# Interface edits in a minibinder against an HD-GYP domain protein

The target was a bacterial HD-GYP domain-containing protein.

Target sequence: MAGLVEMRDPYTAGHQVRVADLAVAIAKQMGLPEEQVHAIHLAGTVHDLGKIKIPAEILSKPGKITDLEFGLIKVHPQAGYDILKGINFPWPIALMVLQHHERFDGSGYPQGLKGEAILLEARILGVADMVEAMSSHRPYRPGLGIEIALAEITKQRGIYFDPQVVDACLALFCEQHYSFRI

Starting minibinder: MMKELYKRVDFVALEIAKAQGKTKGLSEPEIKKAKKEIKKQLFNGYLNYYDDMDEDEKEEFLEFYKKVKNQ

All structures and outcomes described here were computed, and none was measured.

## Design 1

With binder edits I16T, L42H and D56L, the modelled interface deteriorated sharply from the starting sequence, which remained the reference. Binder I16 in helix 1 had rested against target I87 and F89, and binder L42 in helix 2 had also met I87. D56, in helix 3, had made no consistent contact. The variant could not be placed reliably, plausibly because polar side chains suited this hydrophobic target loop poorly.

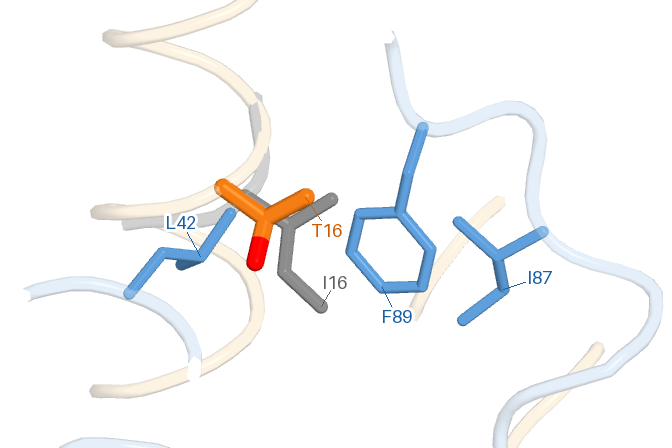
I16T overlaid on the earlier pose, with the old side chain gray, the new one orange and target L42, I87 and F89 blue. Only one of the repeated predictions is pictured each time, with dashes for its possible hydrogen bonds; the description keeps to bonds found in a majority of the models.

## Design 2

R8T, L42R and E57N were strongly disfavored by the calculation and were dropped. Binder R8 in helix 1 had stretched across target Y11, Q16 and L49, whereas E57 in helix 3 had no regular partner. No trustworthy binding mode emerged. Threonine probably lacked arginine's reach, and L42R would have brought a charge beside target I87, but their effects were not separated.

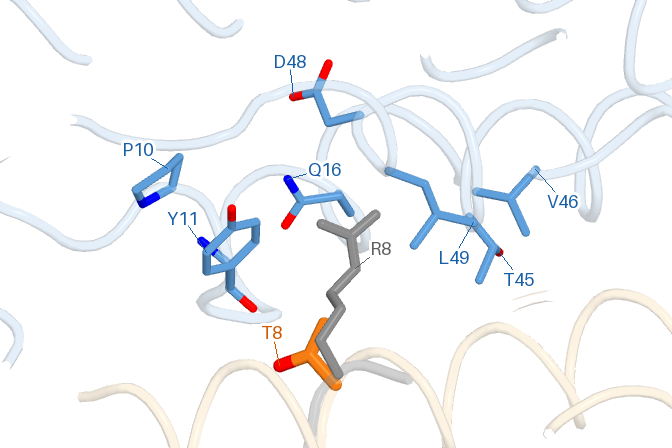
R8T overlaid on the earlier pose, near target Y11, Q16, T45 and L49.

## Design 3

The predicted effect of L5N and Y46F was negative, leaving the reference unchanged. In binder helix 2, F46 still met target I52 and I83, but without the tyrosine hydroxyl it lost the hydrogen bond to the backbone of target L49. In helix 1, binder position 5 moved from target Y11 to I52 on becoming asparagine. Either the missing bond or the lost leucine contact could have been responsible.

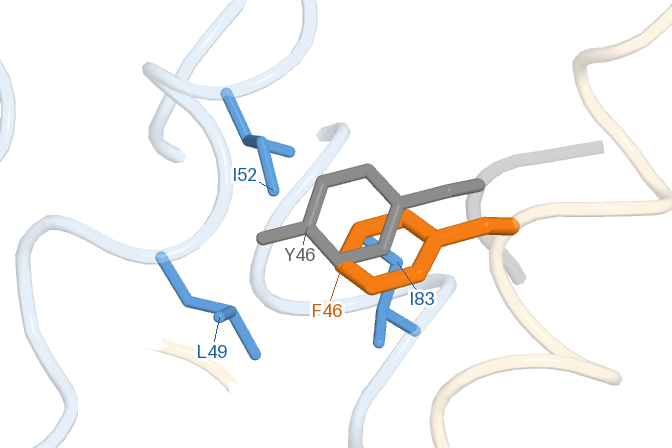
Y46F beside target L49, I52 and I83.

## Design 4

A19S, A34K and M53F were predicted to be beneficial, and all three entered the reference. Binder A19 in helix 1 had only grazed target L42 and W91, while serine formed a hydrogen bond with target H38. At binder loop position 53, phenylalanine found a hydrophobic contact with target I52 that methionine had lacked. Position 34 in helix 2 engaged the target in neither form, so the other two edits seemed the likelier contributors.

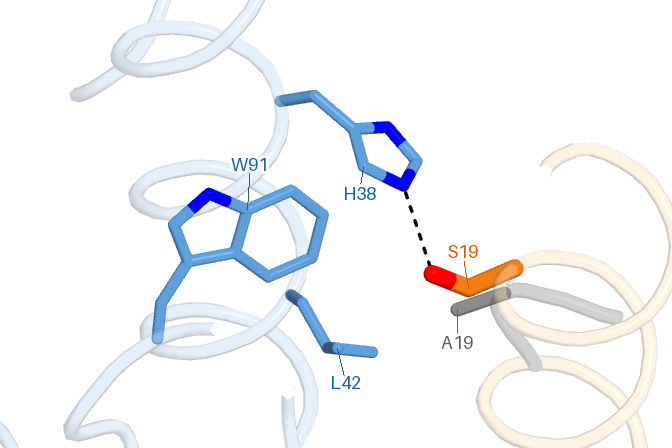
A19S with target H38, L42 and W91.

## Design 5

Y49T was predicted to be deleterious and was not kept. In the reference, binder Y49 in helix 2 lay against target I52, K53, A79 and D82 and hydrogen-bonded to D82. Threonine retained only a marginal contact with D82. Although it also carries a hydroxyl, its short side chain apparently could not cover the surface spanned by the ring.

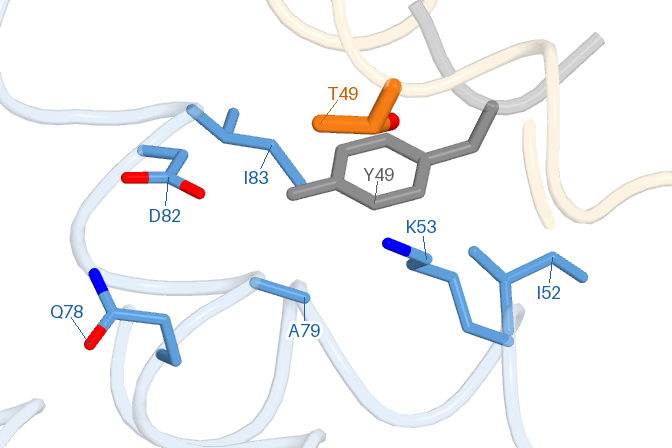
Y49T among target I52, K53, A79 and D82.

## Design 6

G45Q was predicted to be neutral, so the reference kept glycine. Glutamine turned a faint contact between binder helix 2 and target I83 into a fuller one. Nearby, binder Y49 also gained I83 but lost target A79 and D82, including its hydrogen bond. The gains and losses appeared to cancel.

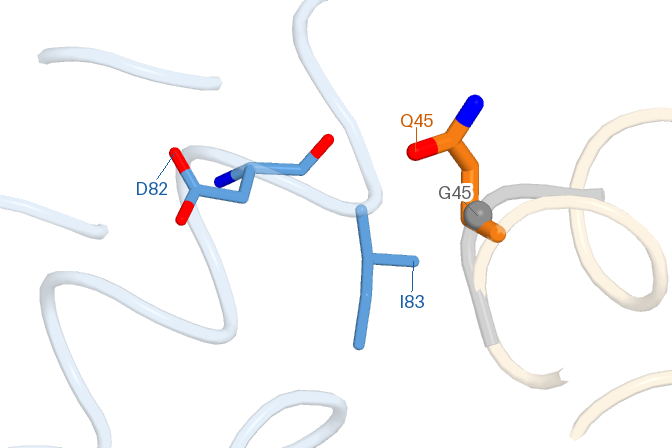
G45Q next to target D82 and I83.

## Design 7

I16Y, Y46W and Y49F had a large negative predicted effect, and none was retained. The calculation found no dependable placement for this variant. Binder I16 had fitted among target V46, I87 and F89, where tyrosine may have been too bulky. The other edits removed the hydroxyls of binder Y46 and Y49, which had bonded to the target's L49 backbone and to D82, respectively. Crowding and lost hydrogen bonds were both possible causes.

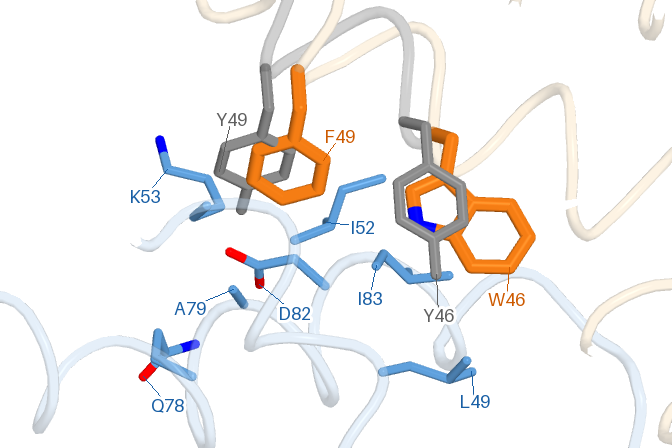
Y49F and Y46W with target L49, I52, K53, D82 and I83.

## Design 8

After F11N and Y46L, the modelled interface deteriorated greatly, and the reference stood. Binder F11 in helix 1 had leaned on target T45, while asparagine made no lasting contact. Binder L46 still reached target I52 and I83 but lost both the contact with L49 and the bond to its backbone. As in design 3, hydrophobic contact alone seemed insufficient at position 46, although a second edit again complicated the reading.

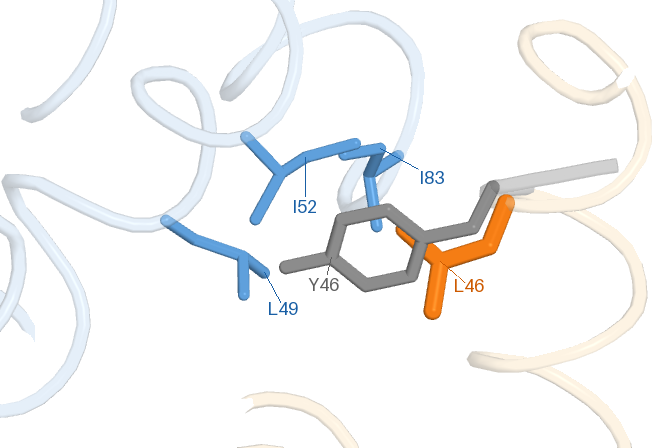
Y46L facing target L49, I52 and I83.

## Design 9

The calculation strongly disfavored I16V, S19A and D52E, which were discarded. The smaller binder V16 kept target F89 and met target L42, but lost V46 and I87. Alanine at binder position 19 gave up the hydrogen bond to target H38, and binder R8 lost its contact with target L49. Glutamate at position 52 in helix 2 preserved the salt bridge to target K53, which pointed toward the helix 1 edits as the more probable causes.

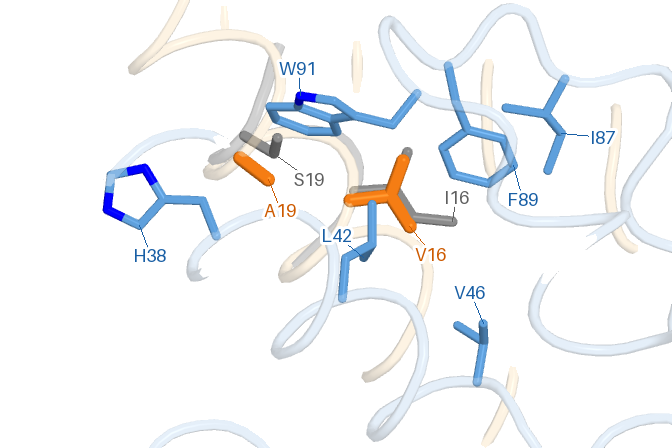
I16V and S19A near target H38, L42, V46, I87 and F89.

## Design 10

V12L, T23S and F53M were predicted to be highly deleterious and were not adopted. The binder's position on the target became uncertain. Binder V12 in helix 1 had sat against target V46 and L49, F53 had touched target I52, and T23 had lacked a stable partner. Since the starting design had formed an interface with methionine at 53, crowding by the longer leucine at 12 was a reasonable but untested explanation.

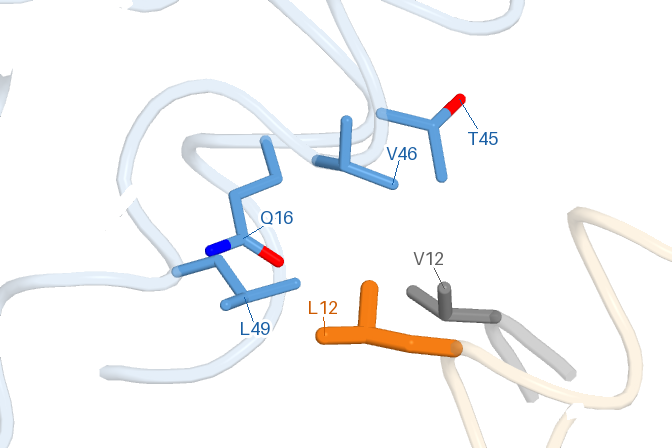
V12L amid target Q16, T45, V46 and L49.

## Design 11

E15K left the modelled interface essentially unchanged and was not carried forward. Glutamate and lysine at this helix 1 position both lay along target T45. Tolerance of the charge reversal suggested that the contact relied on the aliphatic stem common to both side chains.

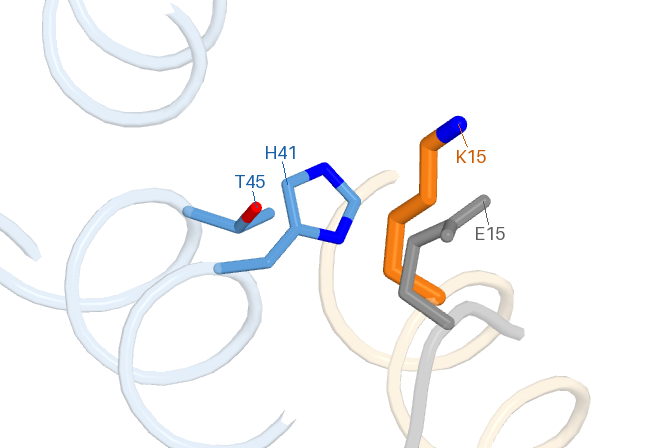
E15K alongside target H41 and T45.

## Design 12

For S19G, K22R and E30Q, the predicted effect was negative, and the reference was retained. Glycine lost the hydrogen bond from binder S19 to target H38. Further along helix 1, R22 contacted and hydrogen-bonded to H38 and formed a salt bridge with target E34, where lysine had made no persistent contact. Binder position 30 in helix 2 stayed uninvolved. The new interactions did not yield a net gain, perhaps because glycine removed the serine side chain and also tends to destabilize helices.

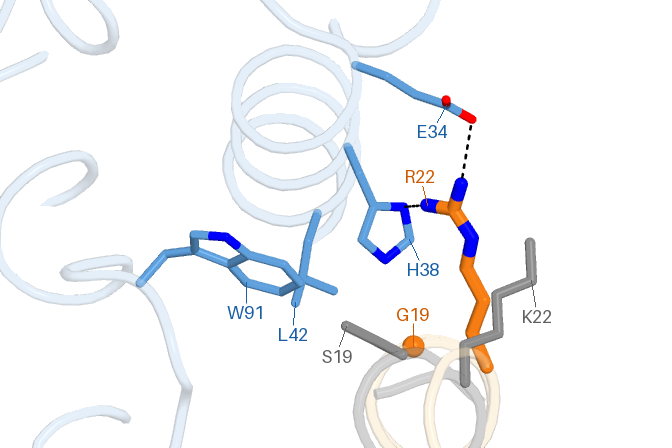
S19G and K22R with target E34, H38, L42 and W91.

## Design 13

With Q20I the modelled interface improved, and this design became the reference. Binder position 20 in helix 1 stayed peripheral, brushing target I87 and N88 as glutamine and N88 and P90 as isoleucine. These local contacts did not explain the result. Elsewhere, binder L5 gained contact with target Y11, and binder Q41 gained a hydrogen bond to the backbone of target G86, suggesting a small adjustment in how the helices were seated.

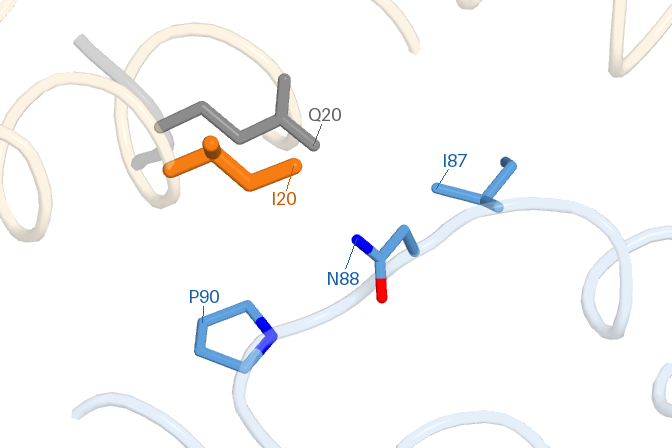
Q20I near target I87, N88 and P90.

## Design 14

F11Y and Y49R were disfavored by the calculation and set aside. Binder position 11 remained marginal, skimming target V17 as well as T45. Binder R49 kept target A79 and replaced the hydrogen bond to D82 with a salt bridge, but lost I52 and K53. The salt bridge between binder D52 and target K53 also disappeared. Together with design 5, this suggested that broad coverage by the ring mattered more than a polar link to D82.

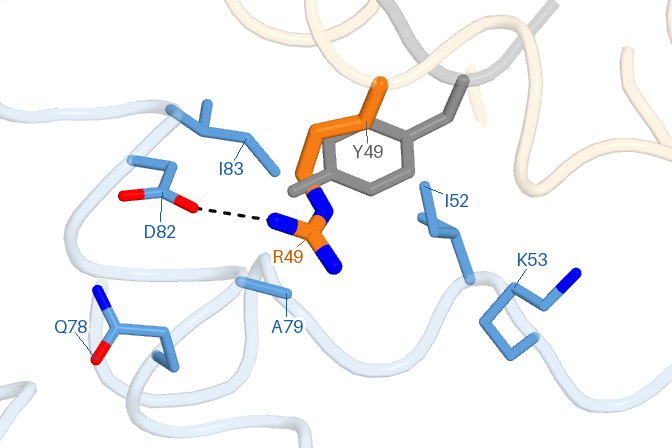
Y49R among target I52, K53, A79 and D82.

## Design 15

The predicted effect of Q41L and Y46W was strongly negative, so neither was kept. In binder helix 2, L41 still met target I87 but lost glutamine's bond to the G86 backbone. W46 contacted target L49, I52 and I83 without tyrosine's bond to the L49 backbone. Helix 1 contacts changed too: binder E4 and L5 left target Y11, L5 moved to I52, and binder R8 lost a hydrogen bond to the backbone of target P10. The backbone bonds from helix 2 may have set the binder's alignment, or the larger indole may have disturbed it.

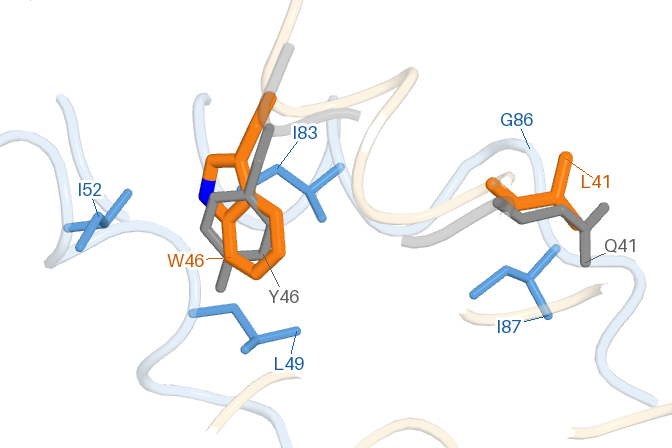
Y46W and Q41L with target L49, I52, I83, G86 and I87.

## Design 16

M1S and T23H were favored by the calculation and gave a new reference. Binder T23 in helix 1 had scarcely reached target P90 and W91, whereas histidine settled against both. A flat imidazole ring is well suited to proline and tryptophan surfaces. Binder position 1 only brushed target Y11 before and after, making T23H the likelier source of the gain, although it was not tested alone.

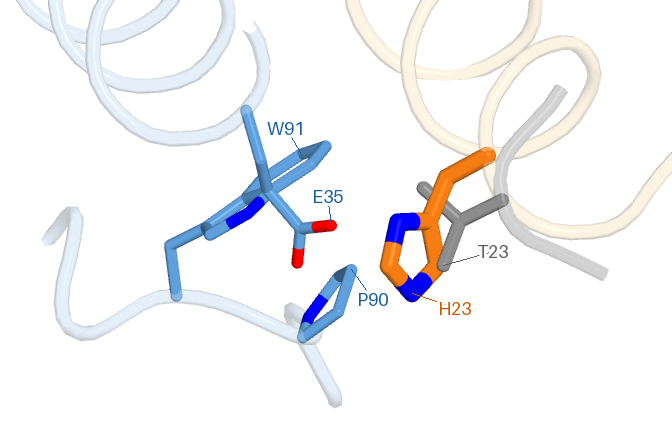
T23H beside target E35, P90 and W91.

## Design 17

G45Q and D52L together were predicted to be neutral, and the reference did not change. Leucine lost the salt bridge from binder D52 to target K53, while binder Q45 and Y49 gained contact with target I83, as in design 6. Binder S19 also regained its bond to target H38. Against this, binder R8, I16 and Q41 lost side-chain contacts with target Q16, L42 and I87, respectively. The salt bridge thus seemed either dispensable or offset by other changes.

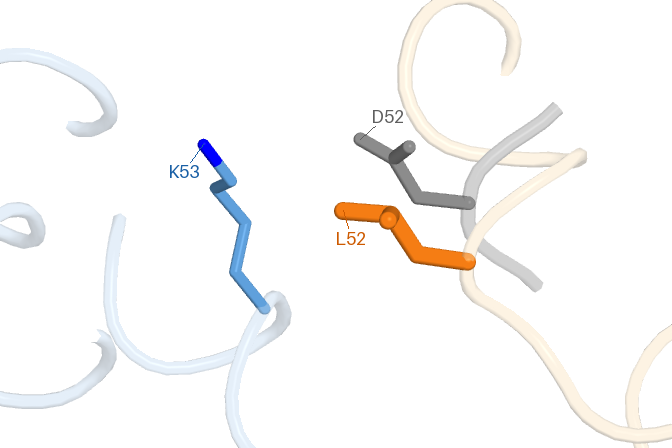
D52L next to target K53.

## Final design

Design 16 was the best overall, and its modelled interface was greatly improved over the start. It carried M1S, A19S, Q20I, T23H, A34K and M53F, and its complex was predicted with confidence.

Final sequence: SMKELYKRVDFVALEIAKSIGKHKGLSEPEIKKKKKEIKKQLFNGYLNYYDDFDEDEKEEFLEFYKKVKNQ

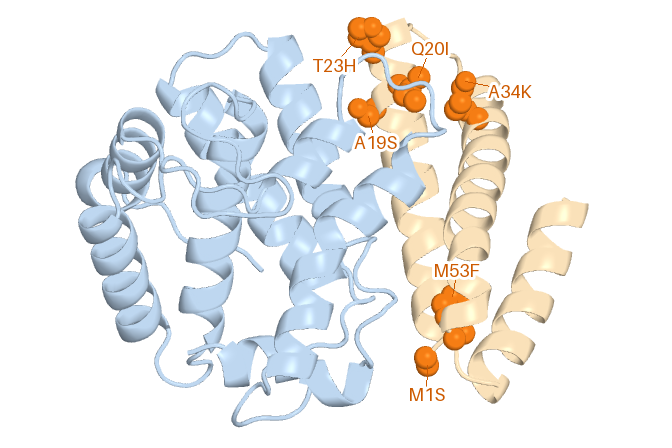
The whole final complex, with the target pale blue, the binder pale orange and side chains that differ from the start as orange spheres.

## What the predictions favored for this target

Along binder helix 1, the predictions favored closely fitted hydrophobic side chains: V12 against target L49, and I16 among target L42, V46, I87 and F89. Designs with a smaller, more polar or bulkier residue at 16, or leucine at 12, were strongly disfavored, though all carried other edits. Binder E4, L5 and the long R8 side chain covered target Y11. At the other end of the helix, the favored residues were serine at 19 near target H38 and L42, isoleucine at 20, and histidine at 23 against target P90 and W91.

On helix 2, the predictions favored side chains that combined nonpolar contact with hydrogen bonding. Binder Q41 bonded to the target's G86 backbone and shared I87 with binder L42. Y46 bonded to the L49 backbone while covering target I52 and I83, and Y49 spanned target I52, K53 and A79 and bonded to D82.

Binder positions 15, 45 and 52 tolerated changes in charge or size without a predicted gain. The calculations argued against polar or charged residues at binder position 42, against losing the ring at 49, and against trading the backbone hydrogen bonds at 41 and 46 for hydrophobic contact alone.